Engineer: The binder covers a patch of loops on a leucine-rich repeat protein from Anaerobutyricum hallii, where aromatic side chains lie among charged ones.

The target is: MDNDVEENISSNLQCWEIDRTTVTQLVVPEGVTKIGSHAFWGCQKLKSLTIPEGVESIGDGAFDDCRCLTSLNIGKGVDSIGNGAFSFCTSLKSLVIPEGVESIGFSAFYNCNKLTSLIIPKSVTAIGHEAFLYCPKKCDIQIAKTKMQVLTMGFYPWGIKNGAVIHCIDGDLIVGKLAVNRTEQF

The starting minibinder, 67 residues long, is: MTKKEKVKELYEKVFEGNEQKAEFYFQRFIFIKGDKSITKEEAKERLKESLKGVENPDEFIEKVLNV

This is the structural model for those sequences.
């Protein structure tokens, strides 16, 4: 029997006694409202994750170092994604943040270095520093906000590389372009 | 001062000016160090990934591991 329970207990009681070295698919059980801090840290073989609508928050580092994660479904009930919640998810290629998410924490998607598609809905009002640091420059980034709304959000550009294109509702924003627009558009 | 507190101070120094970054990578250090399912070399590699842009990351890693 694999005895990874001790490691999960030492990191967080929200781990649900799964074997971090073998689990390949996780559907968070119905009735769970909060995924705890580091609950599924280092699930090295986790490829598919479903977070149902009843989950309201994803804790800090909850899926940190889930390096094989390729299929991520975040339920519409989630309003907060914690600091580093999906950091080092190095196989993640596509990310849709569902409507209803209000905050994305510091480094939440740090080093998701294969991400090619990112959709951020209107409901997101706070994105932490370096939330997308080391995500690829060529990532297709769509944000359901105006360019001015994006430029005035705290910690912009959240680690998104200079030269990256963000598709806003009123046109494209090129990261690292001089901030001439701060006074011009008012 | 505990070993954890000493390590936390080291992260605060290396990421001076960014308290959230220092706290995040300090917590990541705690979880990586406690992970018995990975080798010592795998642990060092993952700790090094947190130090992109830091001067002399191998020296820092040795310092925090020997507190």
């Amino acid at each position: 029997m694999d005895n990874d329970v001790e490691e999960n207990i030492s990191s967080n009681l929200q781990c649900w006694e799964i074997d971090r070295t073998t689990v390949t698919q996780l559907v968070v059980p119905e009735g769970v409202t909060k995924i705890g801090s580091h609950a599924f840290w280092g699930c090295q073989k986790l490829k598919s994750l479903t977070i149902p609508e009843g989950v309201e928050s994803i804790g800090d580092g909850a899926f940190d170092d889930c390096r094989c994660l390729t299929s991520l479904n975040i339920g519409k009930g989630v309003d907060s994604i914690g600091n580093g919640a999906f950091s080092f998810c190095t196989s993640l290629k596509s990310l849709v943040i569902p409507e209803g998410v209000e905050s994305i924490g510091f480094s939440a998607f740090y080093n998701c270095n294969k991400l090619t598609s990112l959709i951020i809905p209107k409901s997101v009002t706070a994105i932490g520093h370096e939330a997308f640091l080391y995500c690829p420059k060529k990532c297709d980034i769509q944000i359901a906000k105006t360019k001015m709304q994006v430029l005035t959000m705290g910690f912009y550009p959240w680690g998104i590389k200079n030269g990256a294109v963000i598709h806003c509702i009123d046109g494209d924003l090129i990261v690292g372009k001089l901030a001439v627009n701060r006074t011009e558009q008012f | 001062m505990t070993k954890k507190e000493k390590v936390k101070e080291l992260y605060e120094k290396v990421f001076e000016g960014n308290e959230q970054k220092a706290e995040f990578y300090f917590q990541r250090f705690i979880f990586i160090k406690g992970d018995k399912s990975i080798t010592k070399e795998e642990a060092k590699e993952r700790l090094k990934e947190s130090l992109k842009g830091v001067e002399n990351p191998d020296e820092f890693i040795e310092k925090v591991l020997n507190v």

How do they meet?

Analyst: The binder's second helix lies across the target's Trp41, Phe88, Phe106 and Tyr110, while its third helix and loops reach the target's Arg20, Asp65, Arg67 and Tyr134. Every structure and binding outcome here is computed, not measured. Each trial is compared with the parent, the best design up to that point.

Engineer: Is the Gln20→Tyr/Arg28→Val variant predicted to bind worse than the parent?

Analyst: Yes, worse, and its placement becomes uncertain. On the parent's second helix, Gln20 rests on the target's Phe106, while Arg28 forms salt bridges with the target's Asp64 and Asp65. Valine cannot pair with those acids, a plausible cost, but the tyrosine may also contribute.

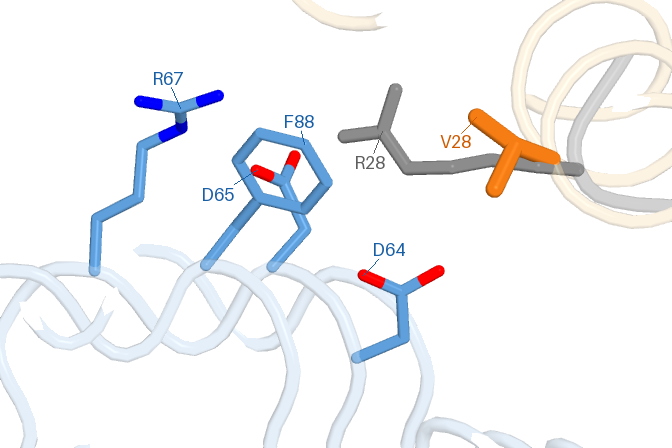
Arg28→Val overlaid on the parent's pose near Asp64, Asp65, Arg67 and Phe88, with the old side chain gray, the new one orange and target residues blue. These views use one predicted model apiece and draw its polar contacts as dashes; the text goes by what most predictions agree on, which may be fewer bonds.

Engineer: Does Lys52→Phe strengthen the modelled hold on the target?

Analyst: No, predicted binding weakens, with no reliable pose. This loop lysine hydrogen-bonds to the target's Asn111 and lies against its Tyr134. A phenylalanine ring could pack but cannot donate that bond, which may explain the loss.

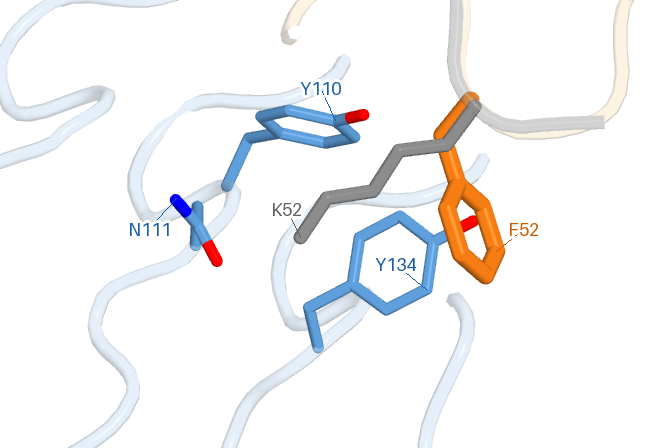
Lys52→Phe overlaid on the parent's pose, beside the target's Tyr110, Asn111 and Tyr134.

Engineer: What would you expect from Arg28→Ile/Arg46→Ser?

Analyst: Expect weaker binding, likely, and an unresolved interface. Both arginines pair with the target's Asp65, and Arg46, on the third helix, also hydrogen-bonds to its Gln44. Removing both charges probably leaves the acidic patch without partners, though neither mutation can be blamed alone.

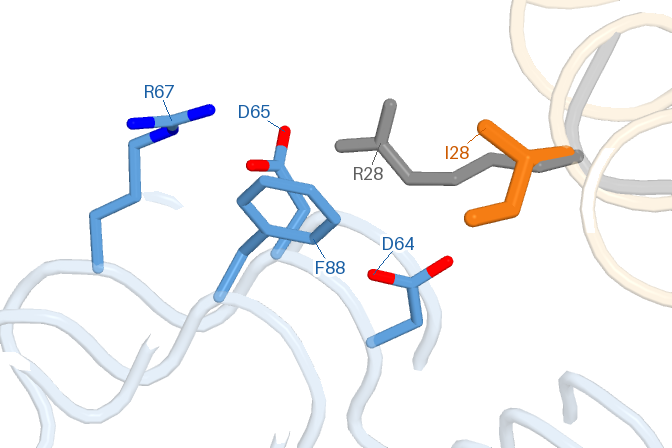
Arg28→Ile overlaid on the parent's pose, near the target's Asp64, Asp65, Arg67 and Phe88.

Engineer: Does Lys36→Arg gain or lose predicted affinity?

Analyst: It loses predicted affinity, and the docking becomes doubtful. This loop lysine has no consistent partner on the target and arginine keeps its charge, so the contacts don't explain the result.

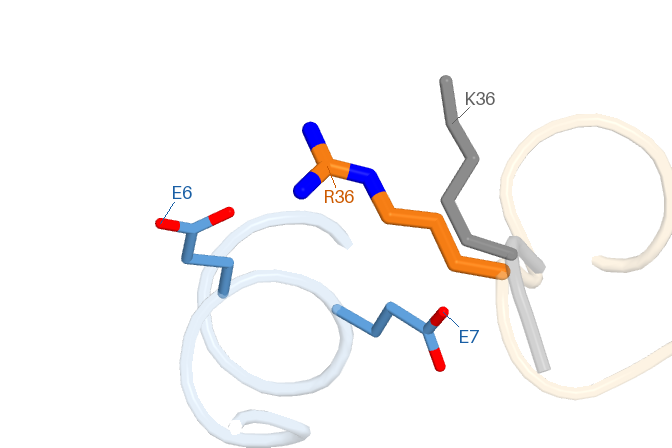
Lys36→Arg overlaid on the parent's pose, with the target's Glu6 and Glu7.

Engineer: Is Phe31→Met an upgrade?

Analyst: Yes, a predicted upgrade, and it enters the parent. Both side chains reach from the second helix to the target's His38 and Trp41. With the partners unchanged, my inference is that flexible methionine fits against those rings more comfortably than rigid phenylalanine.

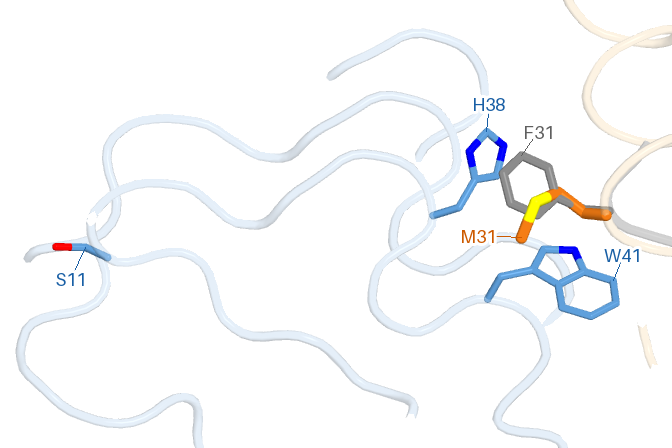
Phe31→Met with the target's Ser11, His38 and Trp41.

Engineer: Would I regret ordering Lys21→Glu/Glu49→Ser?

Analyst: Probably; predicted binding worsens and the pose is unsettled. Lys21, on the second helix, pairs with the target's Glu130, and Glu49, on the third, with its Arg67. The mutations remove both salt bridges and could set acid against acid at Glu130. Their separate costs are unknown.

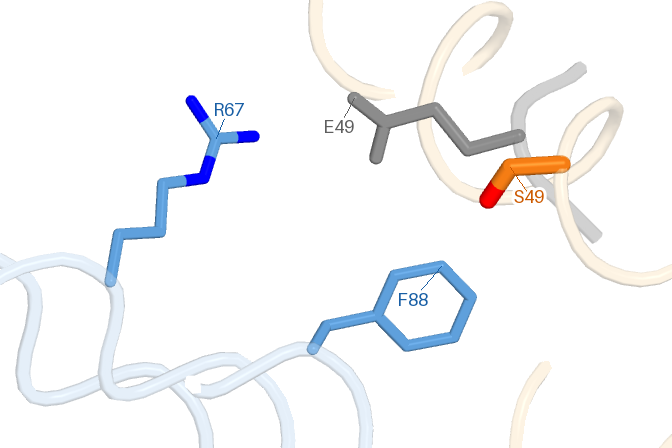
Glu49→Ser near the target's Arg67 and Phe88.

Engineer: Is the Phe24→Val variant predicted to bind worse than the parent?

Analyst: Yes, far worse, with no dependable placement. Phe24 extends from the second helix onto the target's Asn83, Gly84 and Phe106. Glycine leaves room for a broad ring to lie close, and valine, though hydrophobic, is probably too short to fill that space.

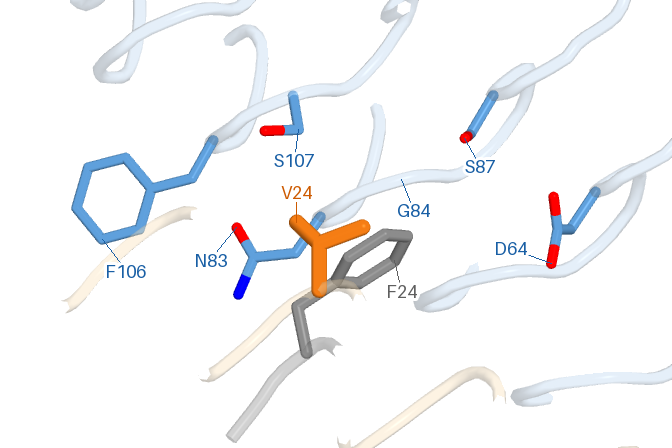
Phe24→Val amid the target's Asp64, Asn83, Gly84, Ser87, Phe106 and Ser107.

Engineer: Does Arg46→Lys strengthen the modelled hold?

Analyst: No, predicted binding weakens and the arrangement is uncertain. Arg46 pairs with the target's Asp65 despite the like charge of its nearby Arg67. Lysine is also positive, so arginine's reach and broader hydrogen-bonding head may be what matters.

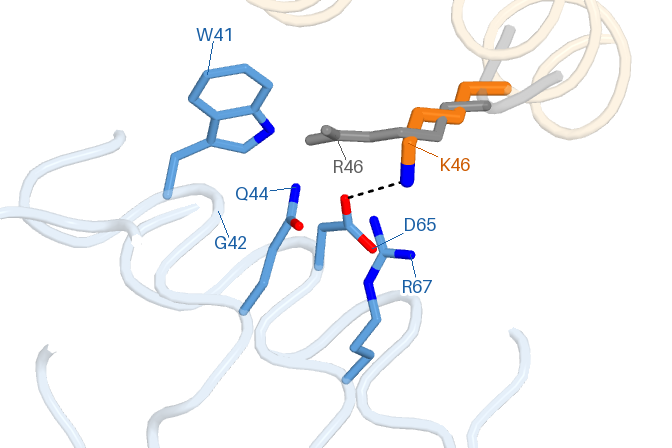
Arg46→Lys beside the target's Trp41, Gly42, Gln44, Asp65 and Arg67.

Engineer: What would you expect from Phe24→Asp?

Analyst: Expect much weaker binding, with no clear pose. Aspartate removes the ring lying on the target's Gly84 and Phe106 and brings a charge that is costly to bury. Since valine also fares badly, lost bulk is the likely common cause.

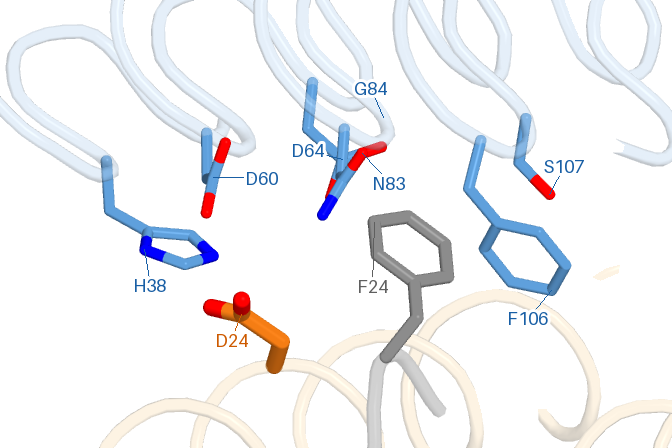
Phe24→Asp amid the target's His38, Asp60, Asp64, Asn83, Gly84, Phe106 and Ser107.

Engineer: Does Ile32→Val gain or lose predicted affinity?

Analyst: It loses predicted affinity, and its position on the target is in doubt. Ile32, on the second helix, leans against the target's Trp41. Valine is one carbon smaller, perhaps enough to loosen that fit.

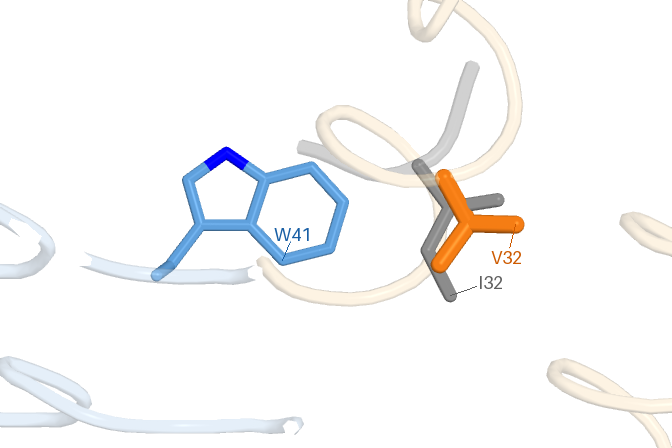
Ile32→Val beside the target's Trp41.

Engineer: Is Ile38→Phe/Lys52→Arg an upgrade?

Analyst: Yes, a predicted upgrade, and both mutations carry forward. The binder's loop residue Ile38 only grazes the target's Gln44, whereas phenylalanine reaches its Trp41. Arg52 keeps lysine's hydrogen bond to the target's Asn111 and its contact with Tyr134. The added aromatic packing is a tempting explanation, but either mutation could be responsible.

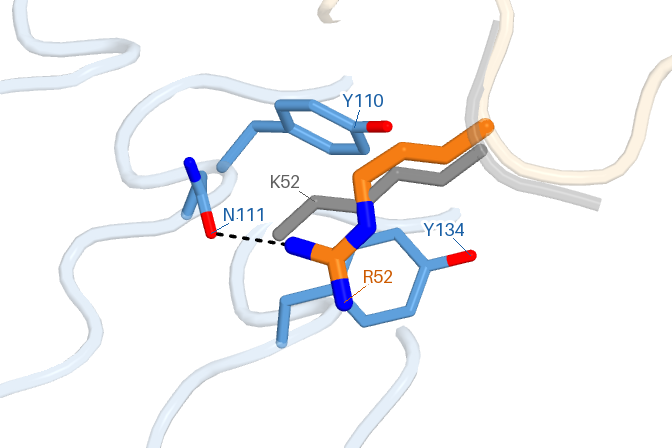
Lys52→Arg with the target's Tyr110, Asn111 and Tyr134.

Engineer: Would I regret ordering Phe38→Tyr/Glu49→Arg?

Analyst: Probably; predicted binding gets much worse, with no trustworthy pose. Tyrosine adds a hydroxyl to the ring touching the target's Trp41, while arginine replaces the acid paired with the target's Arg67. Repulsion between the arginines seems likely, but the hydroxyl may hurt too.

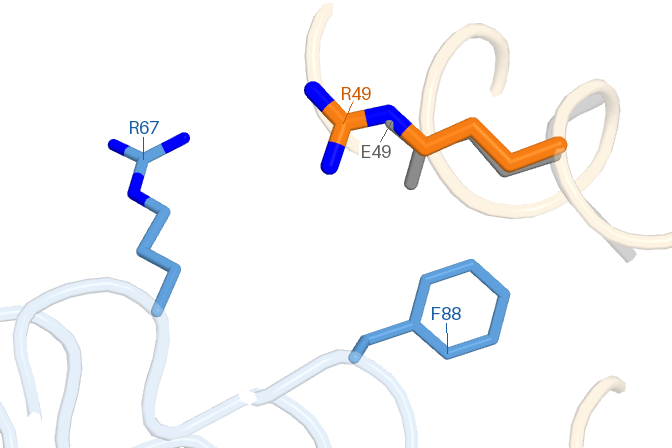
Glu49→Arg near the target's Arg67 and Phe88.

Engineer: Is the Tyr25→Phe variant predicted to bind worse than the parent?

Analyst: No, better, and it becomes the parent. On the second helix, Tyr25 touches the target's Tyr110; phenylalanine keeps that contact and adds the target's Phe88. The binder's Phe24 also picks up the target's Ser87. Shedding the hydroxyl may let the ring settle between its aromatic neighbours.

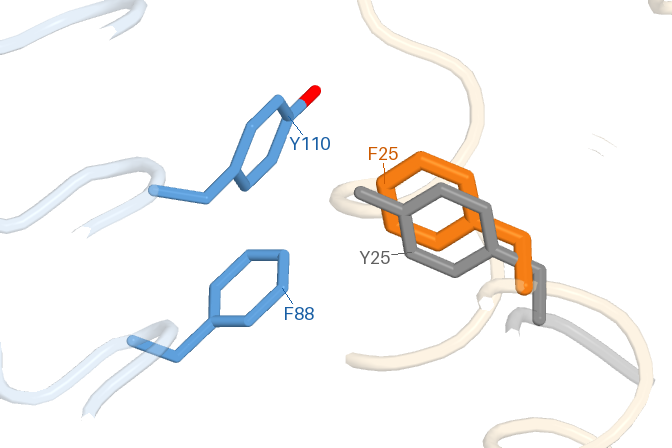
Tyr25→Phe with the target's Phe88 and Tyr110.

Engineer: Does Ser50→Asp strengthen the modelled hold?

Analyst: Yes, predicted binding strengthens, and the mutation stays. Serine on the third helix skims the target's Phe88 and Tyr110, and aspartate only skims Phe88, so the benefit may be indirect. The binder's Phe24 trades the target's Ser87 for Ser107, Arg28 packs against the target's Asp64, and Glu49 is no longer close to the like-charged target Asp65.

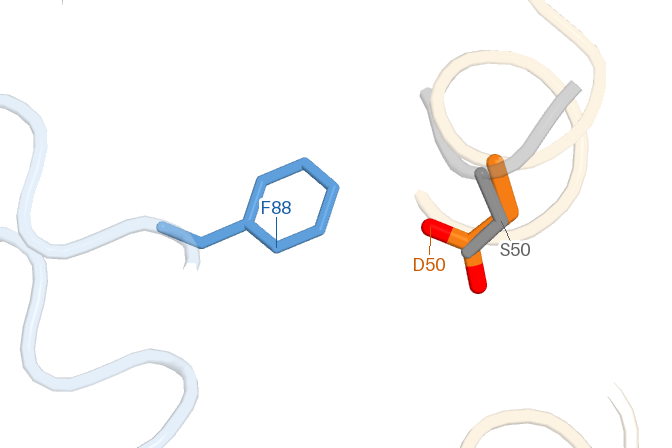
Ser50→Asp near the target's Phe88.

Engineer: What would you expect from Glu49→Asp?

Analyst: Expect weaker binding, likely. The salt bridge to the target's Arg67 disappears, and aspartate merely brushes the target's Phe88 and Tyr110. The charge is the same, but the shorter side chain apparently cannot span the gap.

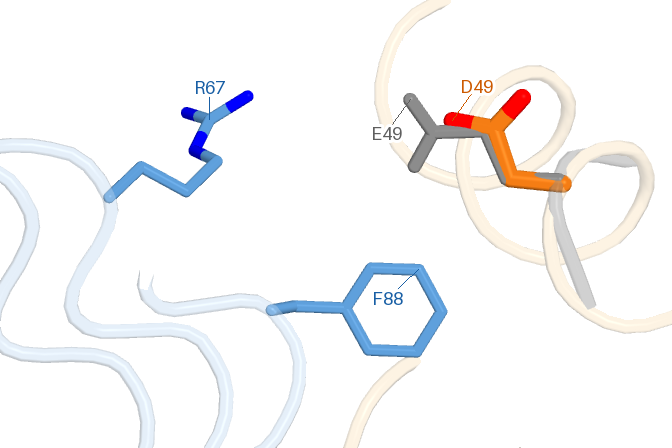
Glu49→Asp with the target's Arg67 and Phe88.

Engineer: Does Arg46→Tyr/Arg52→Ile gain or lose predicted affinity?

Analyst: It loses a great deal of predicted affinity, and no convincing pose remains. In this parent, Arg46 bonds with the target's Gln44 and Asp65, while Arg52 simply lies against its Tyr134. Tyrosine cannot form the salt bridge and isoleucine has less reach, so both may contribute.

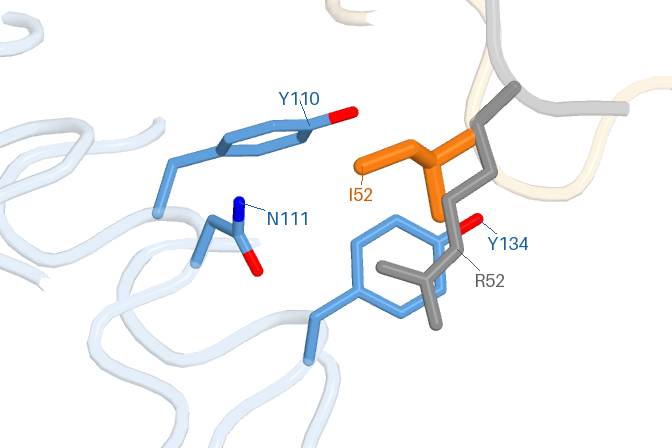
Arg52→Ile near the target's Tyr110, Asn111 and Tyr134.

Engineer: Which design comes out best overall?

Analyst: The one carrying Tyr25→Phe/Phe31→Met/Ile38→Phe/Ser50→Asp/Lys52→Arg. It is predicted to bind far better than the start, with a confidently modelled interface.

Its sequence is: MTKKEKVKELYEKVFEGNEQKAEFFFQRFIMIKGDKSFTKEEAKERLKEDLRGVENPDEFIEKVLNV

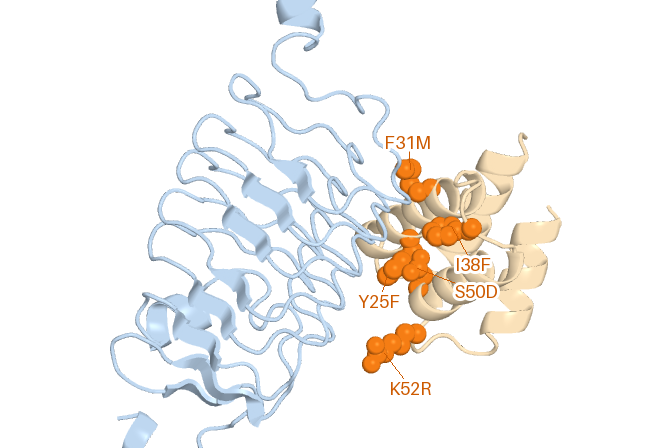
The whole final complex, with the target pale blue, the binder pale orange and side chains that differ from the start as orange spheres.

Engineer: So what does this target want from a binder?

Analyst: The predictions favor nonpolar side chains on its exposed rings. That means binder Phe24 over the target's Gly84 and Phe106, Phe25 against its Phe88 and Tyr110, and Met31 and Ile32 on its Trp41. Binder Phe38, also on Trp41, and Arg52, on the target's Tyr134, are favored together.

They also favor long, complementary charges: binder Arg46 for the target's Asp65 and Glu49 for its Arg67. Binder Arg28, facing Asp64 and Asp65, and Lys21, facing Glu130, look worth keeping, though each changes only alongside another mutation. Asp50 is favored despite little direct contact.

Avoid shrinking binder positions 24 or 32, putting phenylalanine at 52, or removing or reversing the paired charges. Keeping a charge is not enough either, since lysine at 46 and aspartate at 49 both lower predicted binding.